# Reading a nanobody interface on a YCII-related protein

Let's begin with the surface our binder covers. It is a mostly helical patch on a bacterial YCII-related domain-containing protein, edged by a few loop residues. Glutamines and a lysine supply polar groups, while leucine, valine and alanine provide a nonpolar surface, and glycines leave the helix backbone open to approach.

Here is the target: MAKFVAIGHYCGDVLEKRAPYRDAHLAGLQAQKEQGILITIGPTKDLTLFVAIYEAASQKVVEALVTGDPYWQNGIWTDYEIKEWIQAIG

And here is the starting binder, a nanobody: QVQLQESGGGLVEAGGSLRLSCLGSGLISSLLVRGWFRQAPGKEREFVASINLIYGSTNYADSVKGRFTISRDNAKNTVYLQMSSLKPEDTAVYYCAGLLYSGDYVWGQGTQVTVSS

Here is the predicted structure of the unmutated complex.
């Protein structure tokens, strides 16, 4: 198991465009948290980026979670980057 | 541990339809993604379709979009591949696959699909 950071961008007009997908998105995130794989996730206050921390077996598991999300599937998230992450303090 | 078992393969005429089933047993809660791959004689195994088990979102190879549909029945622990408008080029051994949260894949033994012209 290792920790990963995922960072990516939201589309423009995100508050309006995400509305049809938000319930499914949040439900999936809650399931991932209950499974112990999602540590934390949220947008920046200006709503331009999302940031997530995972504890997962590999980067490909994290990528499956990000790309399976309705925000990715419906263009709410427009790009992402995943890096293995070293938790120095926490 | 997880086991996957395909069924539903067979011989079908071009333009016909066939539904493959993939029964999961064992620790199926360890699966993140389920899907189908295929391998024609002399070729590498290629991706066909997948379904994300958290969200139900699907993905398809370009060669099968519009003709194949992946679906699931959680109560039966079964994933389906509905194949329609079949072509001779779809002839292959079809493998059910699962991506585990461990990052490993689990595979079925395969089922033959033969599309006659």
């Amino acid at each position: 198991m290792a920790k990963f950071v995922a960072i990516g961008h939201y589309c423009g007009d995100v508050l309006e465009k995400r509305a049809p997908y938000r319930d499914a998105h949040l439900a999936g995130l809650q399931a991932q948290k209950e499974q112990g794989i999602l540590i934390t996730i949220g947008p920046t206050k200006d709503l331009t980026l999302f940031v997530a921390i995972y504890e997962a077996a590999s980067q490909k598991v994290v990528e499956a979670l990000v790309t399976g999300d309705p925000y990715w599937q419906n263009g709410i998230w427009t790009d992402y980057e995943i890096k293995e992450w070293i938790q120095a303090i926490g | 541990q997880v086991q996957l078992q395909e069924s539903g393969g067979g011989l079908v005429e071009a333009g016909g339809s066939l539904r493959l089933s993939c029964l999961g047993s064992g620790l199926i809660s360890s699966l993140l993604v389920r899907g189908w791959f295929r391998q024609a004689p002399g070729k590498e195994r290629e991706f066909v379709a997948s379904i994300n088990l958290i969200y139900g979102s699907t993905n398809y190879a370009d060669s099968v979009k519009g003709r194949f549909t992946i679906s699931r029945d959680n109560a039966k622990n079964t994933v389906y591949l509905q194949m329609s408008s079949l072509k001779p080029e779809d002839t292959a051994v079809y493998y059910c696959a699962g991506l585990l949260y461990s990052g490993d894949y689990v595979w079925g033994q395969g089922t033959q699909v033969t599309v006659s012209s």

We number each chain sequentially, without an antibody numbering scheme. Every structure and effect you will see is a model's prediction, untested by experiment.

All three of the nanobody's binding loops take part. In CDR1, L32 lies against the target's V61, A64 and L65. In CDR2, N52, Y55 and S57 gather around the target's G68, and I54 rests on its Q32. In CDR3, L99 and G103 meet the target's K60, while Y101 reaches its Q35 and I37.

Each mutant carries one mutation and is compared with the best design so far, which we call the incumbent. For now, that is the starting nanobody.

## 1. Y55S

We replace Y55 in CDR2 with serine, and this is predicted to destabilize the complex severely. The tyrosine lies across the target's G28, G68, D69 and P70, and hydrogen-bonds to its Q32 and D69. With serine, the model cannot place the nanobody reliably.

Glycines have no side chain, so a flat ring can settle close to the backbone there. Serine keeps a hydroxyl but has neither the ring nor the reach, and it probably gives up the packing and the hydrogen bonds together. We keep the tyrosine.

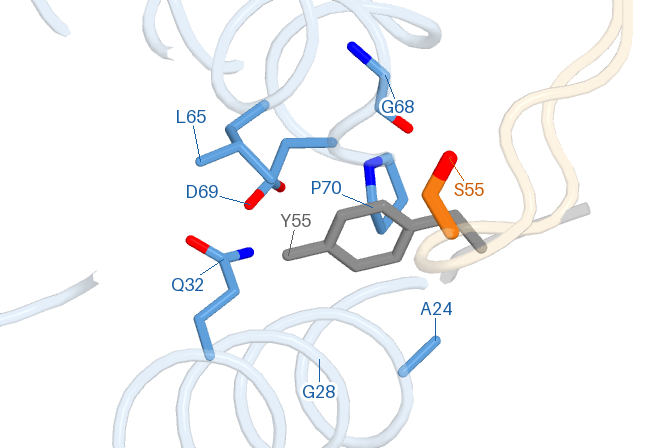
Y55S, laid onto the earlier design's pose, with the old side chain in gray, the new one in orange and target residues, including G28, Q32, G68, D69 and P70, in blue. Only one of the repeated predictions is pictured each time, with dashes for its possible hydrogen bonds; the discussion ignores those that don't recur across predictions.

## 2. S102T

Changing S102 in CDR3 to threonine brings a large predicted destabilization. Both residues only graze the target's A57 and V61, so the contacts don't explain the result. Threonine's branched side chain might disturb the shape of the loop, but that is a guess. The incumbent stands.

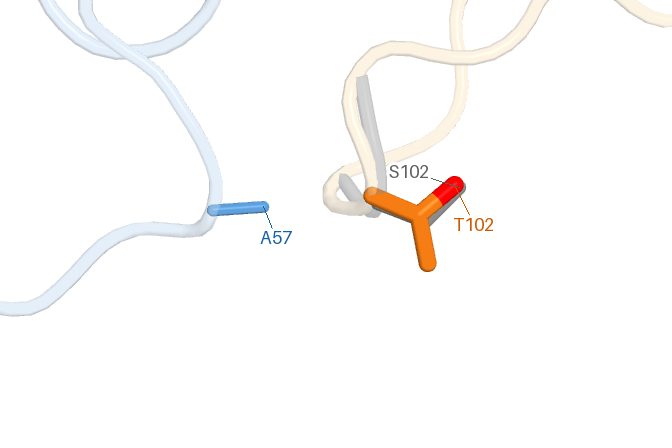
S102T, shown with the target's A57.

## 3. S57Y

Tyrosine in place of S57, in CDR2, is predicted to destabilize the complex strongly. The serine hydrogen-bonds to the backbone of the target's G68 and sits against its Q73. The mutant has no dependable binding position.

A serine bonded to the target's backbone has to be close to the surface. Tyrosine carries its hydroxyl much farther out, on a ring that probably has no room here. We stay with the incumbent.

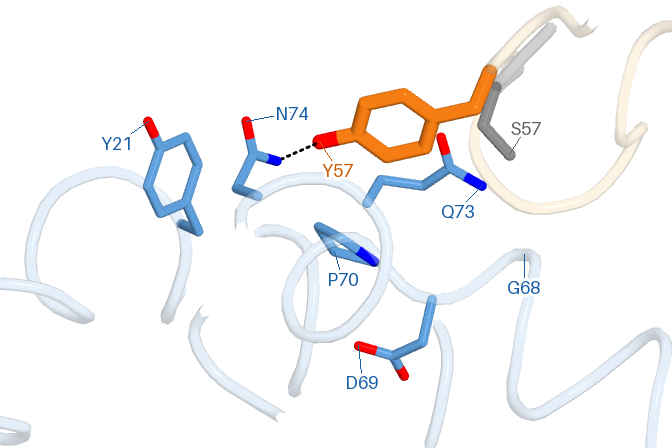
S57Y, with nearby target residues including G68, D69, P70 and Q73.

## 4. S57T

Now we make the same serine a threonine, and the prediction is a more stable complex. Threonine keeps both the hydrogen bond to the target's G68 backbone and the contact with Q73. Elsewhere, the binder's L32 loses its contact with the target's V61.

No new contact accounts for the gain. Unlike tyrosine, threonine holds its hydroxyl at serine's distance from the main chain, and its extra methyl may fill a little space or steady that hydroxyl. S57T goes into the incumbent.

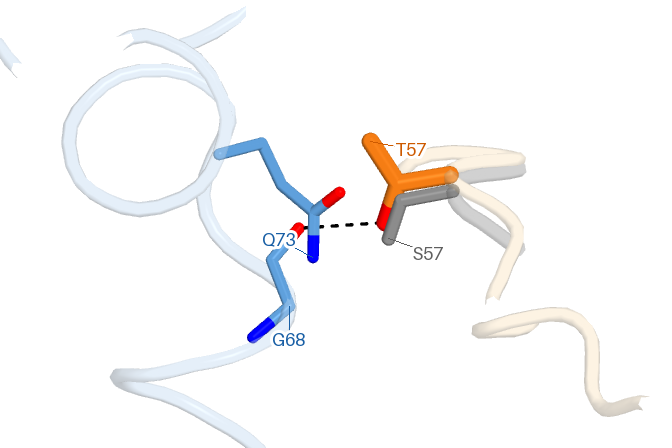
S57T, beside the target's G68 and Q73.

## 5. Y101V

In CDR3, swapping Y101 for valine is predicted to destabilize the complex. The tyrosine hydrogen-bonds to the target's Q35 and leans on I37, whereas valine only brushes I37, A57 and V61.

The change also spreads: the binder's L32 comes away from the target's A64 and L65, and its L99 from K60. Valine is short and has no polar group, and the wider losses suggest that the tyrosine helps seat neighboring parts of the binder. We retain Y101.

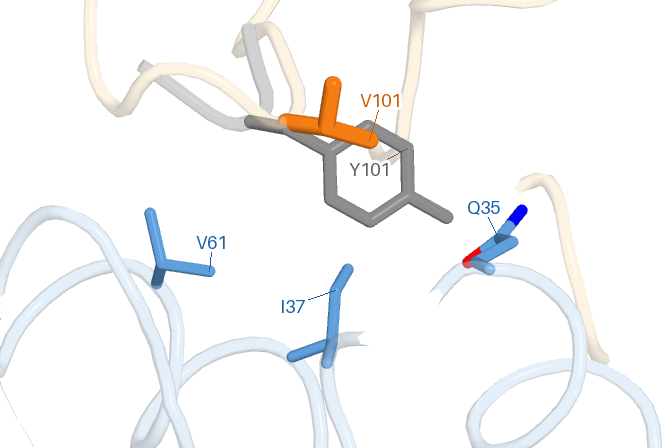
Y101V, with the target's Q35, I37 and V61.

## 6. Y101H

With histidine at position 101, the complex is predicted to lose a great deal of stability. The hydrogen bond to the target's Q35 disappears, leaving only light contact with Q35, A57 and V61. Again the binder's L32 leaves A64 and L65, and its L99 leaves K60. L32 regains the target's V61, and the binder's N59 forms a hydrogen bond to Q73, but these evidently don't compensate.

Histidine is aromatic and can hydrogen-bond, yet it is shorter than tyrosine, so reach seems to matter. Why it fares so poorly even by valine's standard is unclear from the contacts. The incumbent is unchanged.

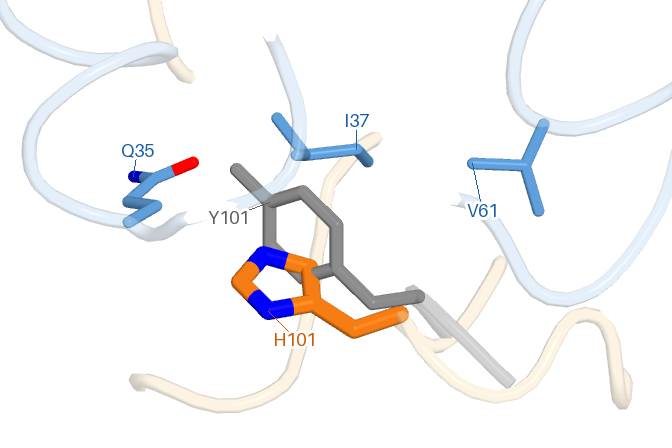
Y101H, with the target's Q35, I37 and V61.

## 7. G103Y

Putting tyrosine at G103 in CDR3 sharply destabilizes the predicted complex. In the incumbent, this glycine's backbone hydrogen-bonds to the target's K60. With the mutation, the model finds no convincing way to dock the nanobody.

Glycine lets a loop approach closely and adopt backbone angles that other residues resist. A large ring could interfere with either. We leave the glycine alone.

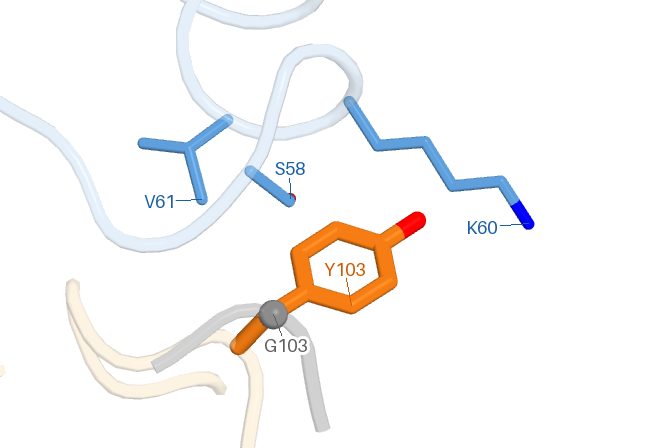
G103Y, near the target's S58, K60 and V61.

## 8. L32N

We turn to CDR1 and change L32 to asparagine, for a large predicted loss of stability. The leucine rests against the target's A64 and L65, while the mutant's placement is too uncertain to interpret.

Asparagine is roughly leucine's shape but ends in a polar amide. Against these nonpolar side chains, it would probably shed water without finding hydrogen-bond partners in return. Leucine stays.

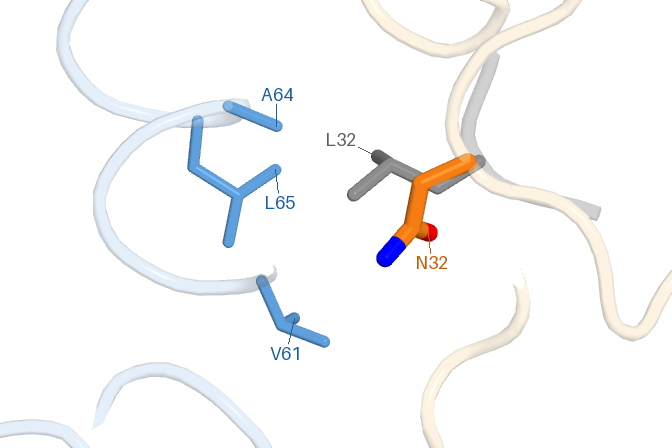
L32N, facing the target's V61, A64 and L65.

## 9. Y105D

Aspartate in place of Y105, in CDR3, is predicted to stabilize the complex. The tyrosine makes only glancing contact with the target's K60, whereas the aspartate forms a salt bridge with it. Meanwhile, K60 loses its hydrogen bond to the backbone of the binder's G103.

It looks as though pairing the lysine with an opposite charge is worth more than that backbone bond. Notice that a smaller residue can do more when its chemistry matches its neighbor's. The incumbent now carries S57T and Y105D.

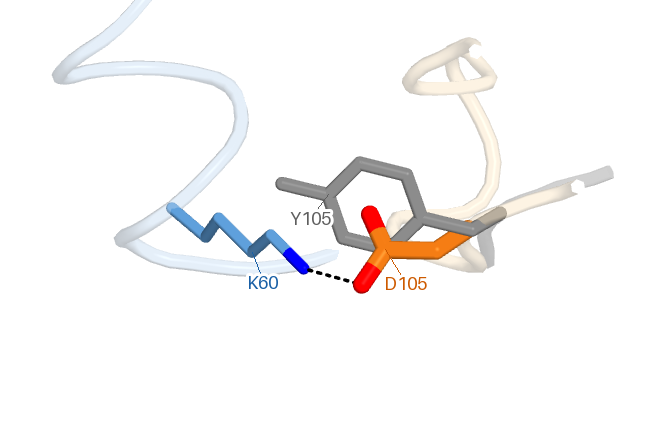
Y105D, next to the target's K60.

## 10. I28T

Replacing I28 in CDR1 with threonine leaves the predicted stability essentially unchanged. Neither residue is in sustained contact with the target, which plausibly explains why a more polar side chain makes so little difference. With nothing gained, we don't carry it forward.

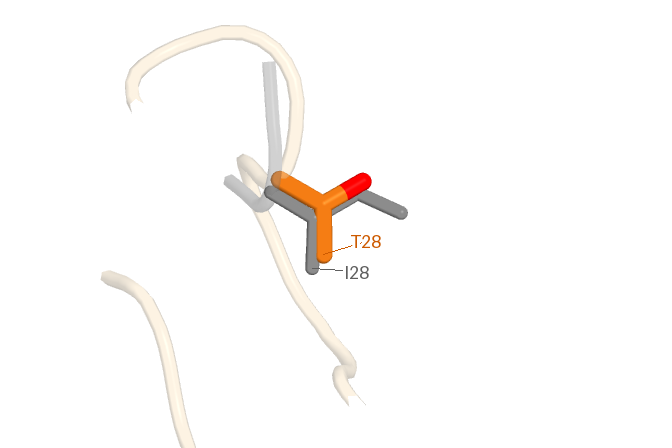
I28T, with no target residue close enough to be drawn.

## 11. Y101L

Back at position 101, leucine is expected to destabilize the complex. Like valine, it gives up tyrosine's hydrogen bond to the target's Q35 and merely skims I37, A57 and V61. The binder's L32 also loses touch with the target's A64.

So a longer aliphatic side chain is no substitute either. Taken together, valine, histidine and leucine suggest that this site needs tyrosine's combination: a ring against I37 and a hydroxyl far enough out to reach Q35. We hold on to Y101.

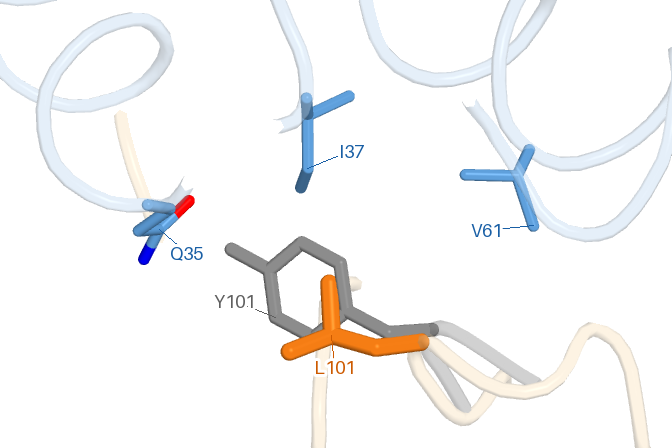
Y101L, with the target's Q35, I37 and V61.

## 12. V33F

A large destabilization is predicted when V33 in CDR1 becomes phenylalanine. The valine only just meets the target's A64, and the mutant yields no trustworthy binding arrangement.

Light contact doesn't necessarily mean spare room. The ring may collide with the target or push on the binder's own loops, and we can't tell which. Valine remains.

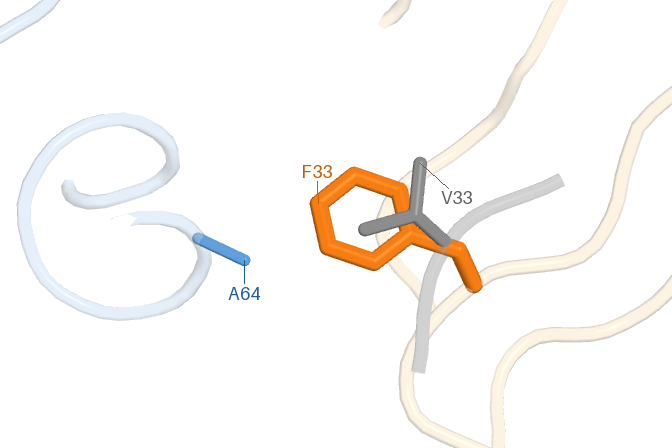
V33F, near the target's A64.

## 13. D105P

Changing D105 to proline is predicted to leave the complex far less stable. The salt bridge to the target's K60 is gone, and proline makes no lasting contact with the target.

This fits the idea that the negative charge is useful. But proline also restricts the backbone and lacks an amide hydrogen, so some of the cost may come from distorting CDR3. We keep the aspartate.

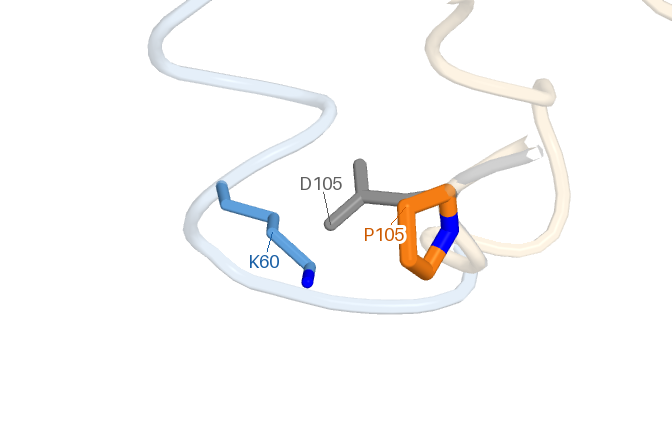
D105P, shown with the target's K60.

## 14. G103H

Histidine at position 103 is predicted to destabilize the complex heavily. By now the glycine lies lightly against the target's A57, S58, K60 and V61; histidine grazes only A57.

The interface rearranges around it. The binder's L99 picks up the target's V61, its S102 meets M1, and its Y101 forms a backbone-to-backbone hydrogen bond with A57. However, Y101 loses its hydrogen bond to Q35, and the binder's N52 leaves the target's G68.

New contacts, then, need not mean a better design. As with tyrosine, the likely problem is a bulky side chain where the loop needs to lie close. Glycine keeps its place.

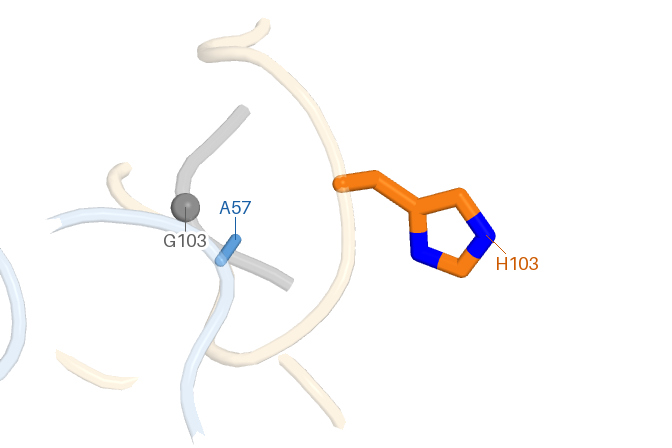
G103H and the target's A57, with the old binder laid onto the new pose.

## 15. L32Y

Mutating L32 to tyrosine greatly destabilizes the modelled complex. Where leucine fits against the target's A64 and L65, tyrosine leaves the model unable to settle on a binding position.

Asparagine changed the polarity here, and tyrosine adds bulk as well as a hydroxyl. The two results suggest a preference for a nonpolar side chain of moderate size. We continue with leucine.

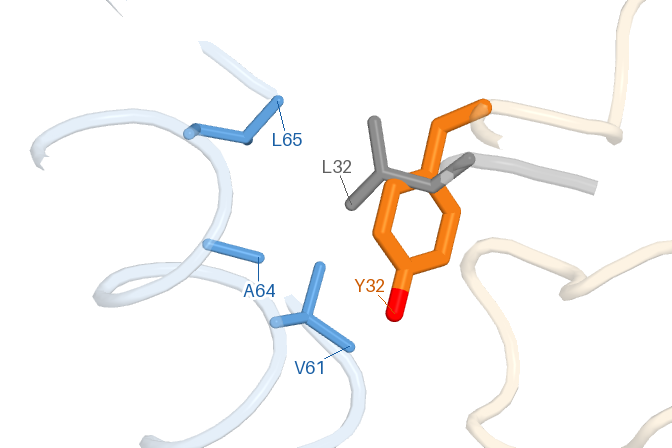
L32Y, facing the target's V61, A64 and L65.

## 16. N52M

In CDR2 we exchange N52 for methionine, which is predicted to stabilize the complex. In the incumbent, asparagine lies against the target's G68; its hydrogen bond to the A64 backbone in the starting design is no longer seen. Methionine keeps G68 and extends to L65, although the binder's L32 loses its contact with A64.

A long, flexible, nonpolar side chain seems to suit this stretch of helix better than an amide with no partner on the target. N52M joins S57T and Y105D in the incumbent.

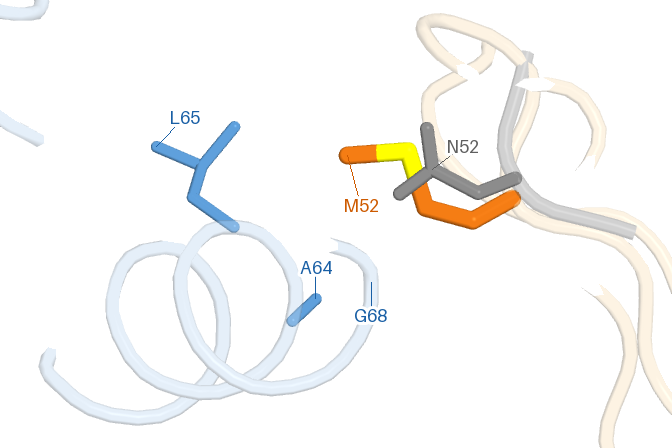
N52M, against the target's A64, L65 and G68.

## 17. M52L

Going from methionine to leucine at position 52 lowers the predicted stability of the complex. Leucine still contacts the target's G68 but no longer reaches L65. The binder's L32 regains the target's V61, without making up the difference.

Being hydrophobic is apparently not enough. Leucine, like asparagine, branches and ends sooner, while methionine's unbranched chain can stretch to L65. Methionine stays.

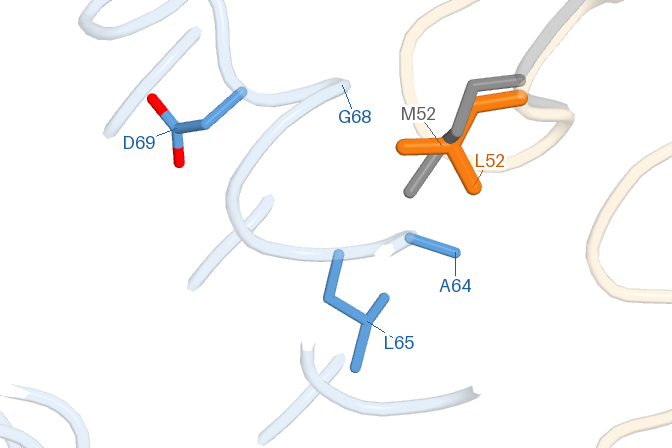
M52L, with the target's A64, L65, G68 and D69.

## What this target wants from a binder

The best design overall carries N52M, S57T and Y105D. Its interface is modelled with confidence, and its complex is predicted to be far more stable than the starting one.

Here is its sequence: QVQLQESGGGLVEAGGSLRLSCLGSGLISSLLVRGWFRQAPGKEREFVASIMLIYGTTNYADSVKGRFTISRDNAKNTVYLQMSSLKPEDTAVYYCAGLLYSGDDVWGQGTQVTVSS

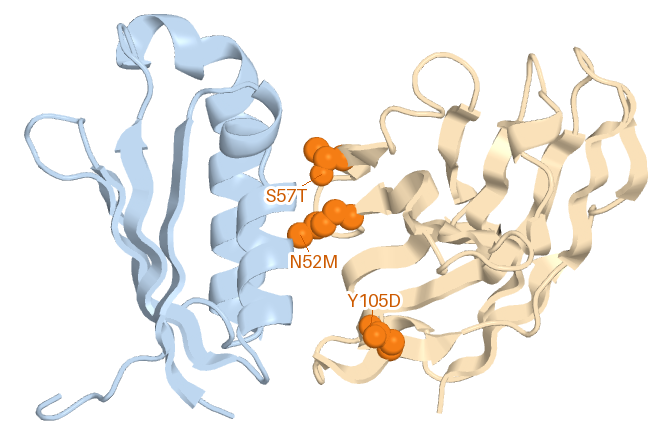
The whole final complex, with the target in pale blue, the binder in pale orange and the side chains that differ from the start as orange spheres.

The predictions favor tyrosine at binder positions 55 and 101. Y55 covers the target's G28, G68, D69 and P70 and hydrogen-bonds to Q32 and D69, while Y101 bonds to Q35 and rests on I37.

Against the target's L65, they favor nonpolar side chains of the right shape: leucine at binder position 32, and methionine at 52, long enough to span L65 and G68. Position 57 does best with threonine, a short hydroxyl-bearing residue that bonds to the G68 backbone, and position 105 with aspartate, whose charge pairs with the target's K60. The binder's I54 and L99 add contacts with the target's Q32 and K60, though we have no mutants to weigh them.

As for what to avoid, the predictions argue against bulky rings at binder positions 32, 33, 57 and 103, a polar amide at 32, proline at 105, and shorter replacements for either interface tyrosine. They also favor leaving S102 and G103 as they are, since residues that make little contact can still be costly to change.